# Side-chain swaps in a minibinder against a tail assembly chaperone protein

The target was a tail assembly chaperone protein.

Target sequence: MTKNLTLPSGKTATIRDGKGKDLLQAQIKAKNSEEIPYALIAELCEIEGQNLVYEDILEMDLSDVIALQAEISGKFPQSLTAKA

Starting minibinder: SGEERAFKAFVRFVLRNLEGTVPLFEKAISKSKSPEVKVEGTEIVEKLKATKAAIEATDDPDETVRLIEEAARLIQAFADLYIAN

Backbone model:
Amino acid sequence: MTKNLTLPSGKTATIRDGKGKDLLQAQIKAKNSEEIPYALIAELCEIEGQNLVYEDILEMDLSDVIALQAEISGKFPQSLTAKA
Amino acid sequence: SGEERAFKAFVRFVLRNLEGTVPLFEKAISKSKSPEVKVEGTEIVEKLKATKAAIEATDDPDETVRLIEEAARLIQAFADLYIAN
């Protein structure tokens, strides 16, 4: 399942649901905890139809990064309460 | 159990994400010229740090879930504040 949203800059983003493997990949790619929000965006999002690496995300408008991070983090409680 | 290990692994991931989120928000506060972002944003970040510490301190899974819900709410509140200003 994917979600489309318009970022504060006006760019279009799509966000897919994260799985455990996506979270693991973000942790592997991040050099430290500060990079994890950027690595998650890179794993779960397309910006203007493009898959970006976390280095590209570092160059994005900060308001766009924060909007994406909030969308992704908002799904974490549901992941804990959804049982198999 | 596998469910218990999966829960604990996910909680560790959430804590690492919070470790990264705090500096991201602090950077946003430092770059903003908005007094609202600087005052209210700082208050949200302090609450987020306290929530993170509470998650680290609890062994109760129900309390852990509640605290992660609170962290998500705080993150959204910061985003709303920052984007509006």
């Amino acid at each position: 399942m994917t979600k489309n949203l318009t970022l504060p800059s006006g760019k279009t983003a799509t966000i897919r649901d994260g799985k455990g493997k996506d979270l693991l990949q973000a942790q592997i790619k991040a050099k430290n905890s500060e990079e994890i929000p950027y690595a998650l965006i890179a794993e779960l999002c397309e910006i203007e139809g493009q898959n970006l690496v976390y280095e590209d995300i570092l160059e994005m408008d900060l308001s766009d990064v924060i909007a994406l991070q909030a969308e992704i983090s908002g799904k974490f409680p549901q992941s804990l309460t959804a049982k198999a | 159990s596998g469910e218990e290990r999966a829960f604990k692994a996910f909680v560790r991931f959430v804590l690492r994400n919070l470790e990264g989120t705090v500096p991201l928000f602090e950077k946003a506060i430092s770059k903003s010229k908005s007094p609202e972002v600087k005052v209210e944003g700082t208050e949200i970040v302090e609450k987020l740090k306290a929530t993170k510490a509470a998650i680290e301190a609890t062994d109760d899974p129900d309390e852990t879930v509640r605290l992660i819900e609170e962290a998500a709410r705080l993150i959204q509140a910061f985003a709303d504040l920052y984007i509006a200003n």

All structures and binding effects described here were predicted by computation, and none was measured.

## Asn17 to Tyr, Pro23 to Ala, Ala72 to Thr and Ile83 to Val

Swapping binder Asn17 to Tyr, Pro23 to Ala, Ala72 to Thr and Ile83 to Val raised predicted affinity. In the first helix, Asn17 had hydrogen-bonded to target Ser73 and touched Phe76. Tyrosine gave up the bond but spread its ring across target Ile36, Pro37, Leu40, Gln69, Ser73 and Phe76, a largely nonpolar patch. Ala23 stayed against target Glu34. In the third helix, Thr72 added target Ser73 and Gly74 to its Pro77 contact, while Val83 kept target Pro8 but lost Ala67. The tyrosine was a plausible, though not isolated, source of the gain. This variant became the parent sequence, the basis for further swaps.

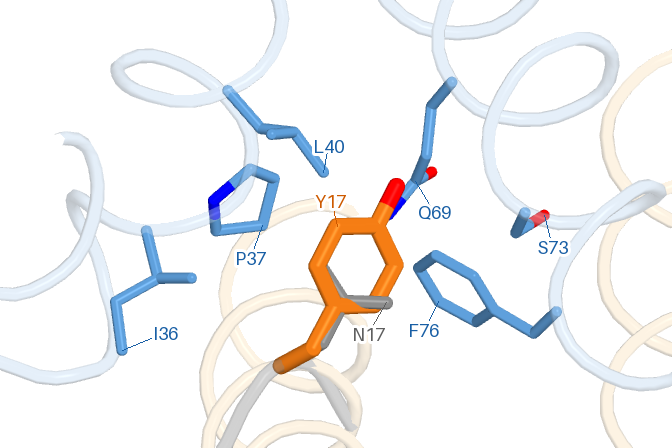
Binder Asn17 to Tyr beside target Ile36, Pro37, Leu40 and Phe76, with the old side chain gray, the new one orange and target residues blue. The close-ups each come from a single predicted structure, whose polar contacts are dashed; only those that persist from model to model count as bonds in the text.

## Leu24 to Phe and Phe78 to Asn

Predicted affinity fell when binder Leu24 was changed to Phe and Phe78 to Asn. The first-helix leucine had rested on target Val65 and Ile66, and phenylalanine additionally reached Tyr38, Leu62 and Gln69. In the third helix, however, Asn78 only grazed target Ile66, which Phe78 had covered. Lost hydrophobic packing may have outweighed the wider reach. Neither swap was kept.

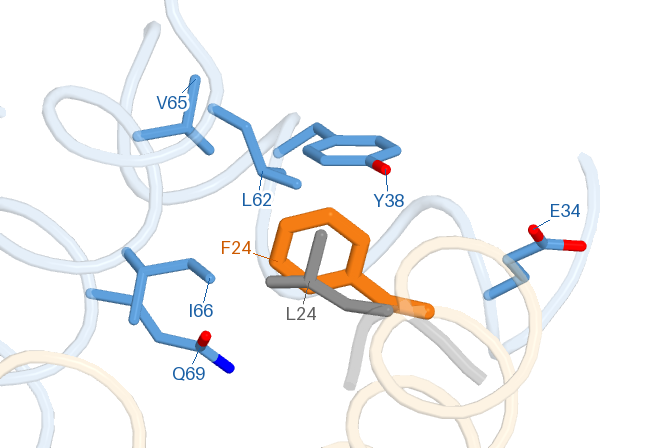
Binder Leu24 to Phe near target Tyr38, Leu62, Val65 and Ile66.

## Glu19 to Gln, Phe25 to Tyr, Ile75 to Leu and Tyr82 to Phe

Combining binder Glu19 to Gln, Phe25 to Tyr, Ile75 to Leu and Tyr82 to Phe gave a predicted loss. Gln19 still touched target Ser33 but lacked the glutamate's hydrogen bond, a possible cost. The others kept their target partners: Ile66 for Tyr25, Gln69 and Ala70 for Leu75, and Leu62, Ser63 and Ile66 for Phe82. The parent sequence was retained.

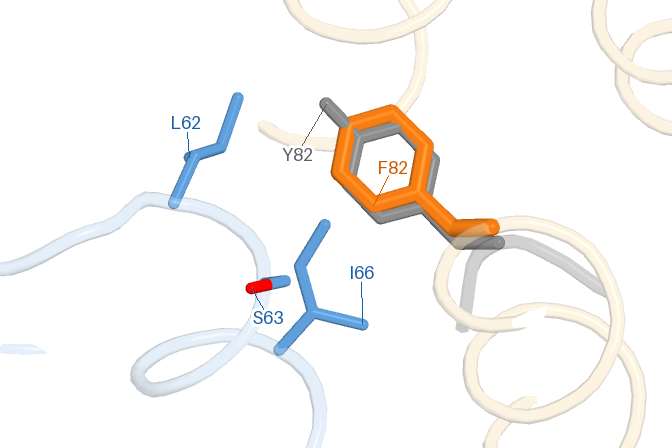
Binder Tyr82 to Phe alongside target Leu62, Ser63 and Ile66.

## Tyr17 to Leu and Leu24 to Tyr

A large predicted loss followed the binder swaps Tyr17 to Leu and Leu24 to Tyr, and both were discarded. Leu17 held target Ile36, Pro37 and Phe76 but no longer reached Leu40, Gln69 or Ser73. Tyr24 added target Tyr38 and Leu62 to the leucine's contacts. Leucine was probably too short to span the patch under position 17, although a ring at position 24 had now accompanied both this loss and an earlier one.

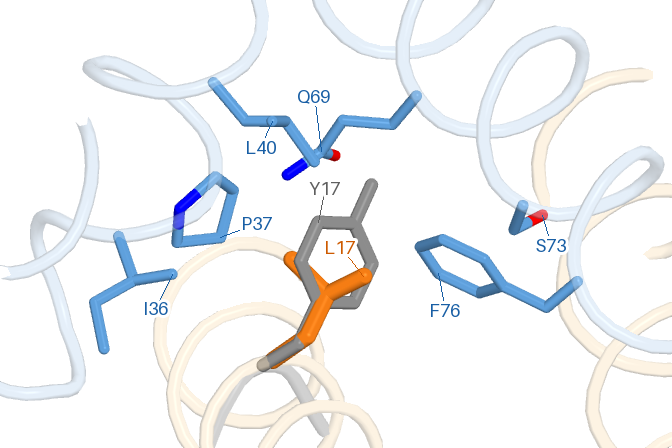
Binder Tyr17 to Leu among target Ile36, Pro37, Leu40, Gln69, Ser73 and Phe76.

## Val14 to Phe, Arg16 to Val, Ala23 to Lys and Lys27 to Phe

The variant carrying binder Val14 to Phe, Arg16 to Val, Ala23 to Lys and Lys27 to Phe, all in the first helix, fell in predicted affinity. Phe14 met target Phe76 as valine had, Lys23 gained a hydrogen bond to target Ser33, and Phe27 settled on target Leu62. Val16 touched target Ser33 and Ile36 but could not replace arginine's hydrogen bond to Gln27. Binder Phe13 also lost target Leu40 and Phe76. Either deficit might have mattered, and the set was dropped.

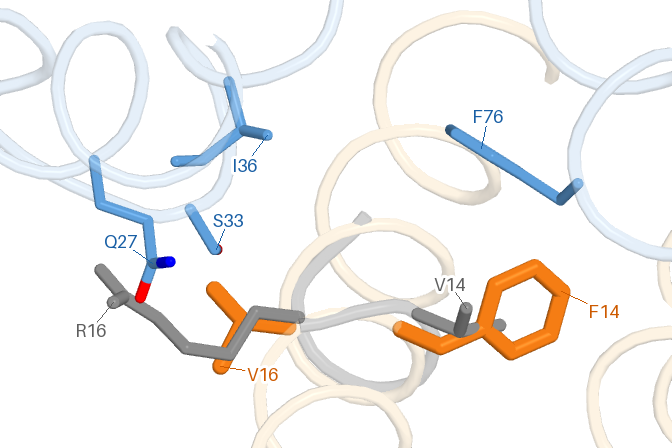
Binder Arg16 to Val and Val14 to Phe with target Gln27, Ser33, Ile36 and Phe76.

## Lys31 to Arg

Swapping binder Lys31 to Arg left predicted affinity about the same. The first-helix lysine had only brushed target Leu62, and arginine found no stable partner, suggesting a peripheral position. Lysine stayed.

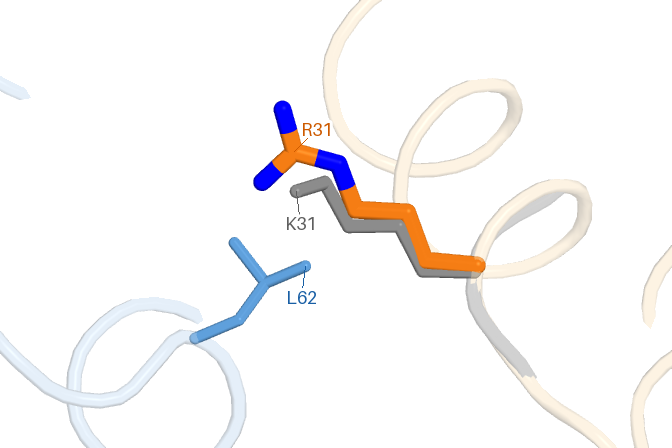
Binder Lys31 to Arg near target Leu62.

## Ala79 to Pro

Binder Ala79 to Pro lowered predicted affinity and was not adopted. Proline pressed on target Ile66 and Ala70, which alanine had scarcely reached, but binder Thr72 lost its packing against target Ser73 and Pro77. Proline cannot donate a backbone hydrogen bond, so it may have distorted the third helix.

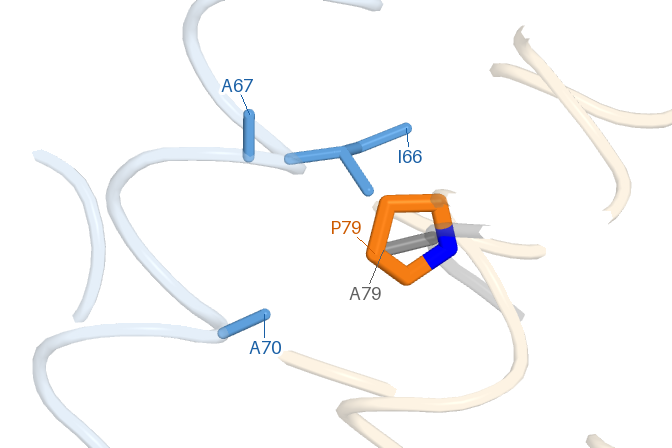
Binder Ala79 to Pro facing target Ile66, Ala67 and Ala70.

## Val14 to Phe and Thr72 to Ala

Together, binder Val14 to Phe and Thr72 to Ala made no appreciable difference to predicted affinity. Phe14 again lay on target Phe76, while Ala72 kept target Pro77 and released Ser73 and Gly74. Binder Tyr17 gained hydrogen bonds to target Gln69 and Ser73. Threonine's extra contacts appeared dispensable, unless the other changes had compensated. The parent sequence stood.

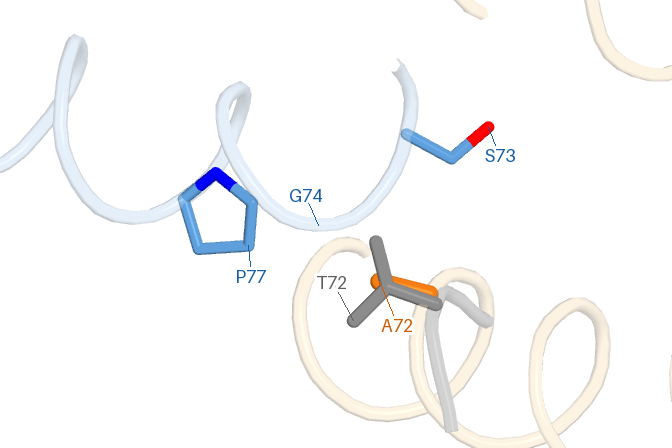
Binder Thr72 to Ala next to target Ser73, Gly74 and Pro77.

## Phe13 to Leu and Ala28 to Arg

Predicted affinity held level with binder Phe13 to Leu and Ala28 to Arg, and neither was carried forward. Leu13 kept target Leu23 and Gln27, added Leu24 and bonded to Gln27 through its own backbone, but left Ile36, Leu40 and Phe76. Arg28 leaned on target Ile66, and binder Tyr17 extended to target Leu23. Despite its broad contacts, the ring at position 13 seemed replaceable.

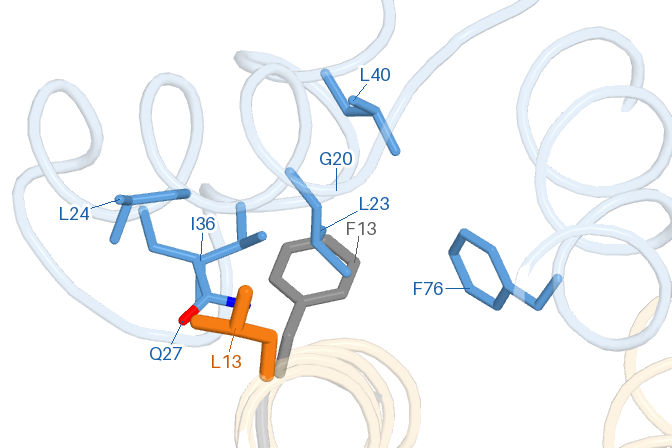
Binder Phe13 to Leu amid target Leu23, Leu24, Gln27, Ile36, Leu40 and Phe76.

## Phe10 to Ile, Thr21 to Gln, Leu24 to Asp and Ala28 to Gly

The first-helix swaps Phe10 to Ile, Thr21 to Gln, Leu24 to Asp and Ala28 to Gly produced a predicted loss. Ile10 retained target Ser79 and Leu80 but lost Leu23 and Phe76. Asp24 traded packing on target Val65 and Ile66 for hydrogen bonds to Tyr38 and Gln69. Gln21 preserved the bond to target Gln69, and Gly28, like alanine, made little contact. The new polar bonds probably could not repay the uncovered hydrophobic surface, and glycine may have loosened the helix. None was kept.

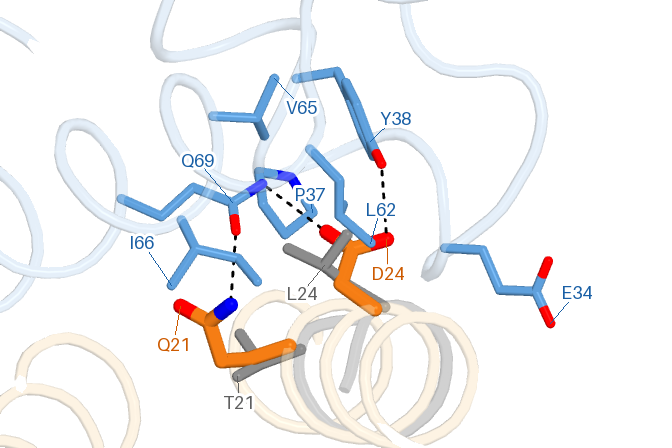
Binder Leu24 to Asp and Thr21 to Gln with target Tyr38, Val65, Ile66 and Gln69.

## Val83 to Leu

Predicted affinity rose with binder Val83 to Leu. Near the end of the third helix, valine had touched target Pro8, and the longer leucine also reached Ser63. That reach, and leucine's greater preference for helices, could explain the gain, which came despite binder Val14 and Phe25 losing their packing on target Phe76 and Ile66, respectively. This variant became the parent sequence.

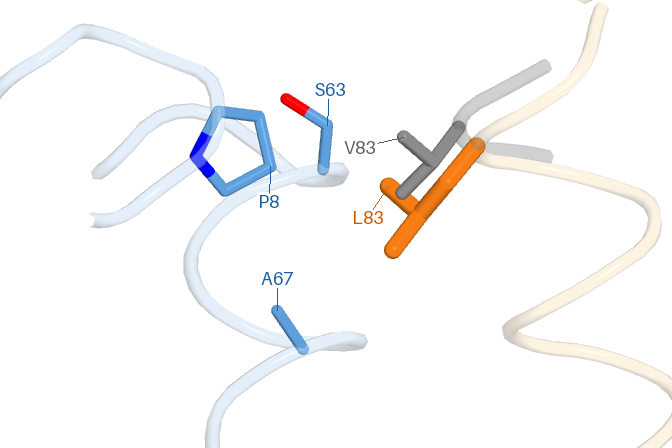
Binder Val83 to Leu beside target Pro8, Ser63 and Ala67.

## Phe13 to Ala and Val14 to Phe

Pairing binder Phe13 to Ala with Val14 to Phe brought a predicted gain. Ala13 kept only target Leu23, giving up Gln27, Ile36, Leu40 and Phe76. Phe14 covered target Leu23 and Phe76, where valine had merely skimmed Phe76. Binder Phe10, Arg16 and Tyr17 gained packing on target Gly20, Gln27 and Leu23, respectively. Phe14 had accompanied no gain while Phe13 was present, so removing one ring may have made room for the other. Both swaps entered the parent sequence.

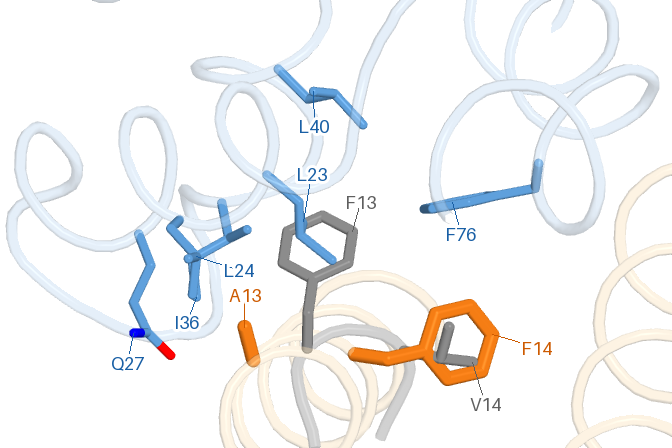
Binder Phe13 to Ala and Val14 to Phe against target Leu23, Gln27, Ile36, Leu40 and Phe76.

## Thr72 to Asn

Binder Thr72 to Asn was neutral for predicted affinity. Asparagine stayed against target Ser73 and hydrogen-bonded to its backbone but lost Pro77, apparently an even trade. Threonine was retained.

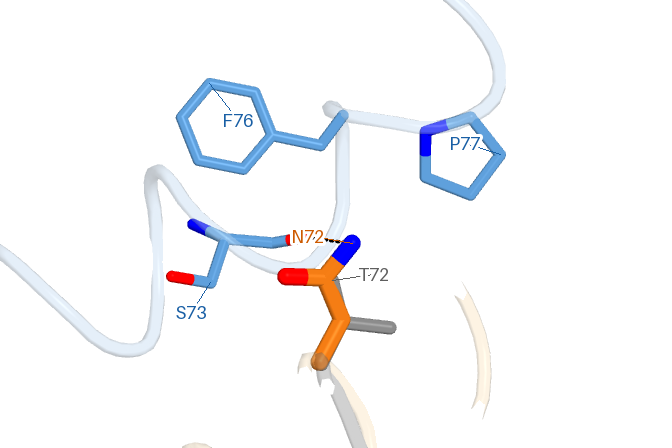
Binder Thr72 to Asn near target Ser73, Phe76 and Pro77.

## Ala9 to Thr, Phe10 to Pro, Arg12 to Tyr and Tyr82 to Arg

With binder Ala9 to Thr, Phe10 to Pro, Arg12 to Tyr and Tyr82 to Arg, predicted affinity fell. Thr9 gained target Leu24, and Tyr12 remained marginal at target Gln27. Pro10 largely abandoned the ring's packing on target Gly20, Leu23, Phe76 and Leu80. Arg82 replaced packing on target Ser63 and Ile66 with a hydrogen bond to Ser63. Removing both aromatic rings and putting proline into the first helix were likely costs. The variant was set aside.

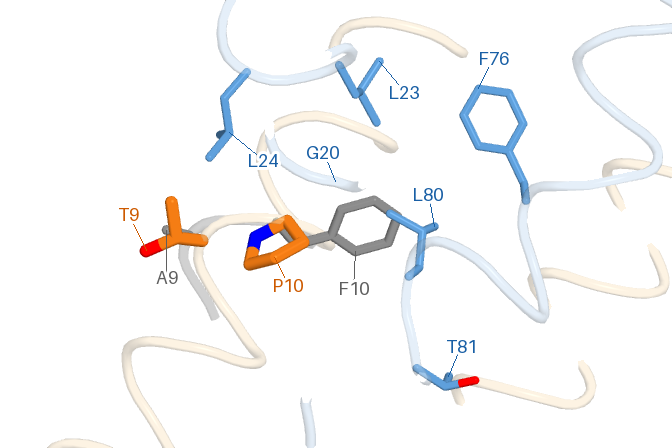
Binder Phe10 to Pro and Ala9 to Thr with target Gly20, Leu23, Leu24, Phe76 and Leu80.

## Ile75 to Leu

On its own, binder Ile75 to Leu left predicted affinity essentially unchanged. Leucine kept target Ser73 but lost Gln69, and binder Arg16 lost its bond to target Gln27. Either branched side chain seemed acceptable at this third-helix position, and isoleucine remained.

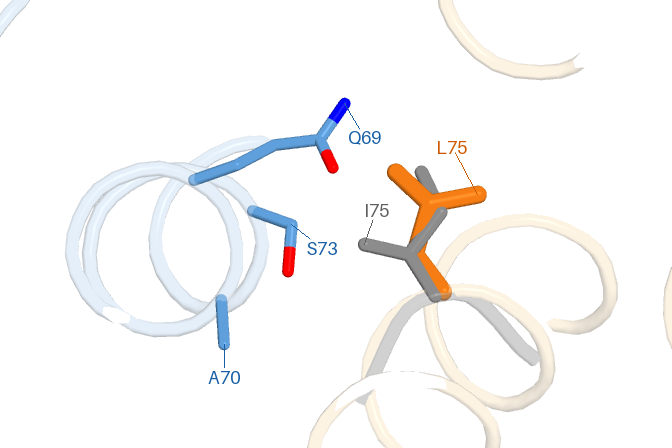
Binder Ile75 to Leu beside target Gln69, Ala70 and Ser73.

## Glu3 to Ser

No clear change in predicted affinity came from binder Glu3 to Ser. At the start of the first helix, glutamate had no lasting target contact, and serine only grazed target Lys83. The swap was not kept.

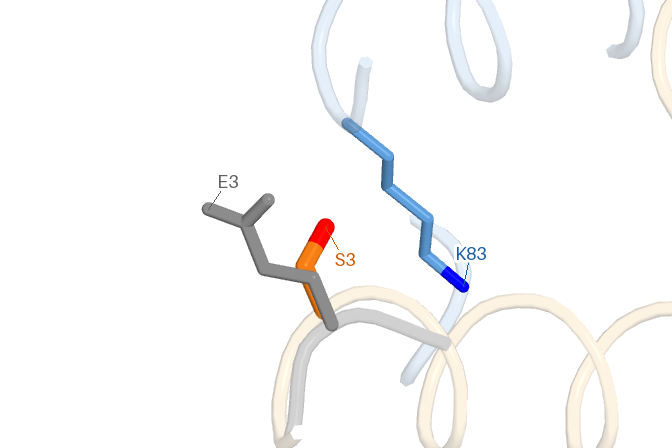
Binder Glu3 to Ser near target Lys83.

## Gly20 to Ala and Gln76 to Asn

Binder Gly20 to Ala with Gln76 to Asn gave a predicted loss, and the parent sequence stood. Ala20 rested on target Glu34 and Pro37, which glycine had barely reached, but binder Glu19 lost target Ser33, including the hydrogen bond, and binder Leu24 lost target Val65. Asn76, like glutamine, only skirted target Ala70 and Gly74. The added methyl may have nudged the first helix away, or asparagine may have suited the third helix less well.

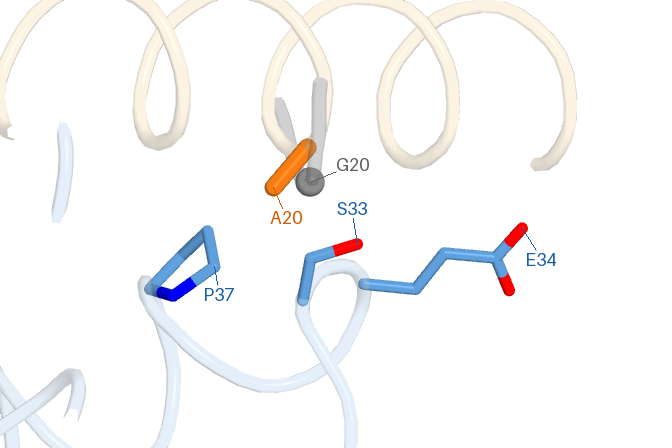
Binder Gly20 to Ala facing target Ser33, Glu34 and Pro37.

## The final design and the target's preferences

The best design carried Phe13 to Ala, Val14 to Phe, Asn17 to Tyr, Pro23 to Ala, Ala72 to Thr and Ile83 to Leu. Its predicted affinity was far above that of the start, and its interface was modelled with confidence.

Final sequence: SGEERAFKAFVRAFLRYLEGTVALFEKAISKSKSPEVKVEGTEIVEKLKATKAAIEATDDPDETVRLIEEATRLIQAFADLYLAN

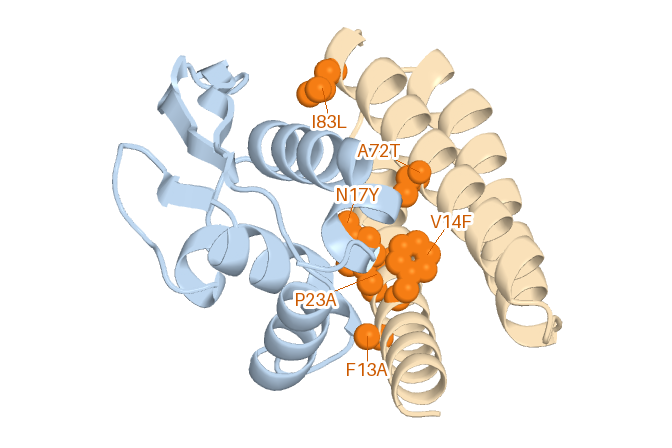
The final complex, with the target pale blue, the binder pale orange and side chains that differ from the start as orange spheres.

The predictions favored aromatic side chains at binder positions 10, 14 and 17 over the target's Leu23 and Phe76, with a small residue at 13. Tyr17 also spanned target Ile36, Pro37 and Leu40 and hydrogen-bonded to Gln69 and Ser73. Around target Leu62 to Ala67, the favored design used Leu24, Tyr82 and Leu83, with leucine preferred to valine at 83. Binder Arg16, Glu19 and Thr21 supplied hydrogen bonds to target Gln27, Ser33 and Gln69, respectively, while positions 3, 31, 72 and 75 tolerated the substitutions tried.

The predictions argued against proline at binder position 79. On the weaker evidence of combined swaps, they also disfavored removing the rings at 10, 17 or 78, placing a ring or an acid at 24, putting arginine at 82 and enlarging Gly20.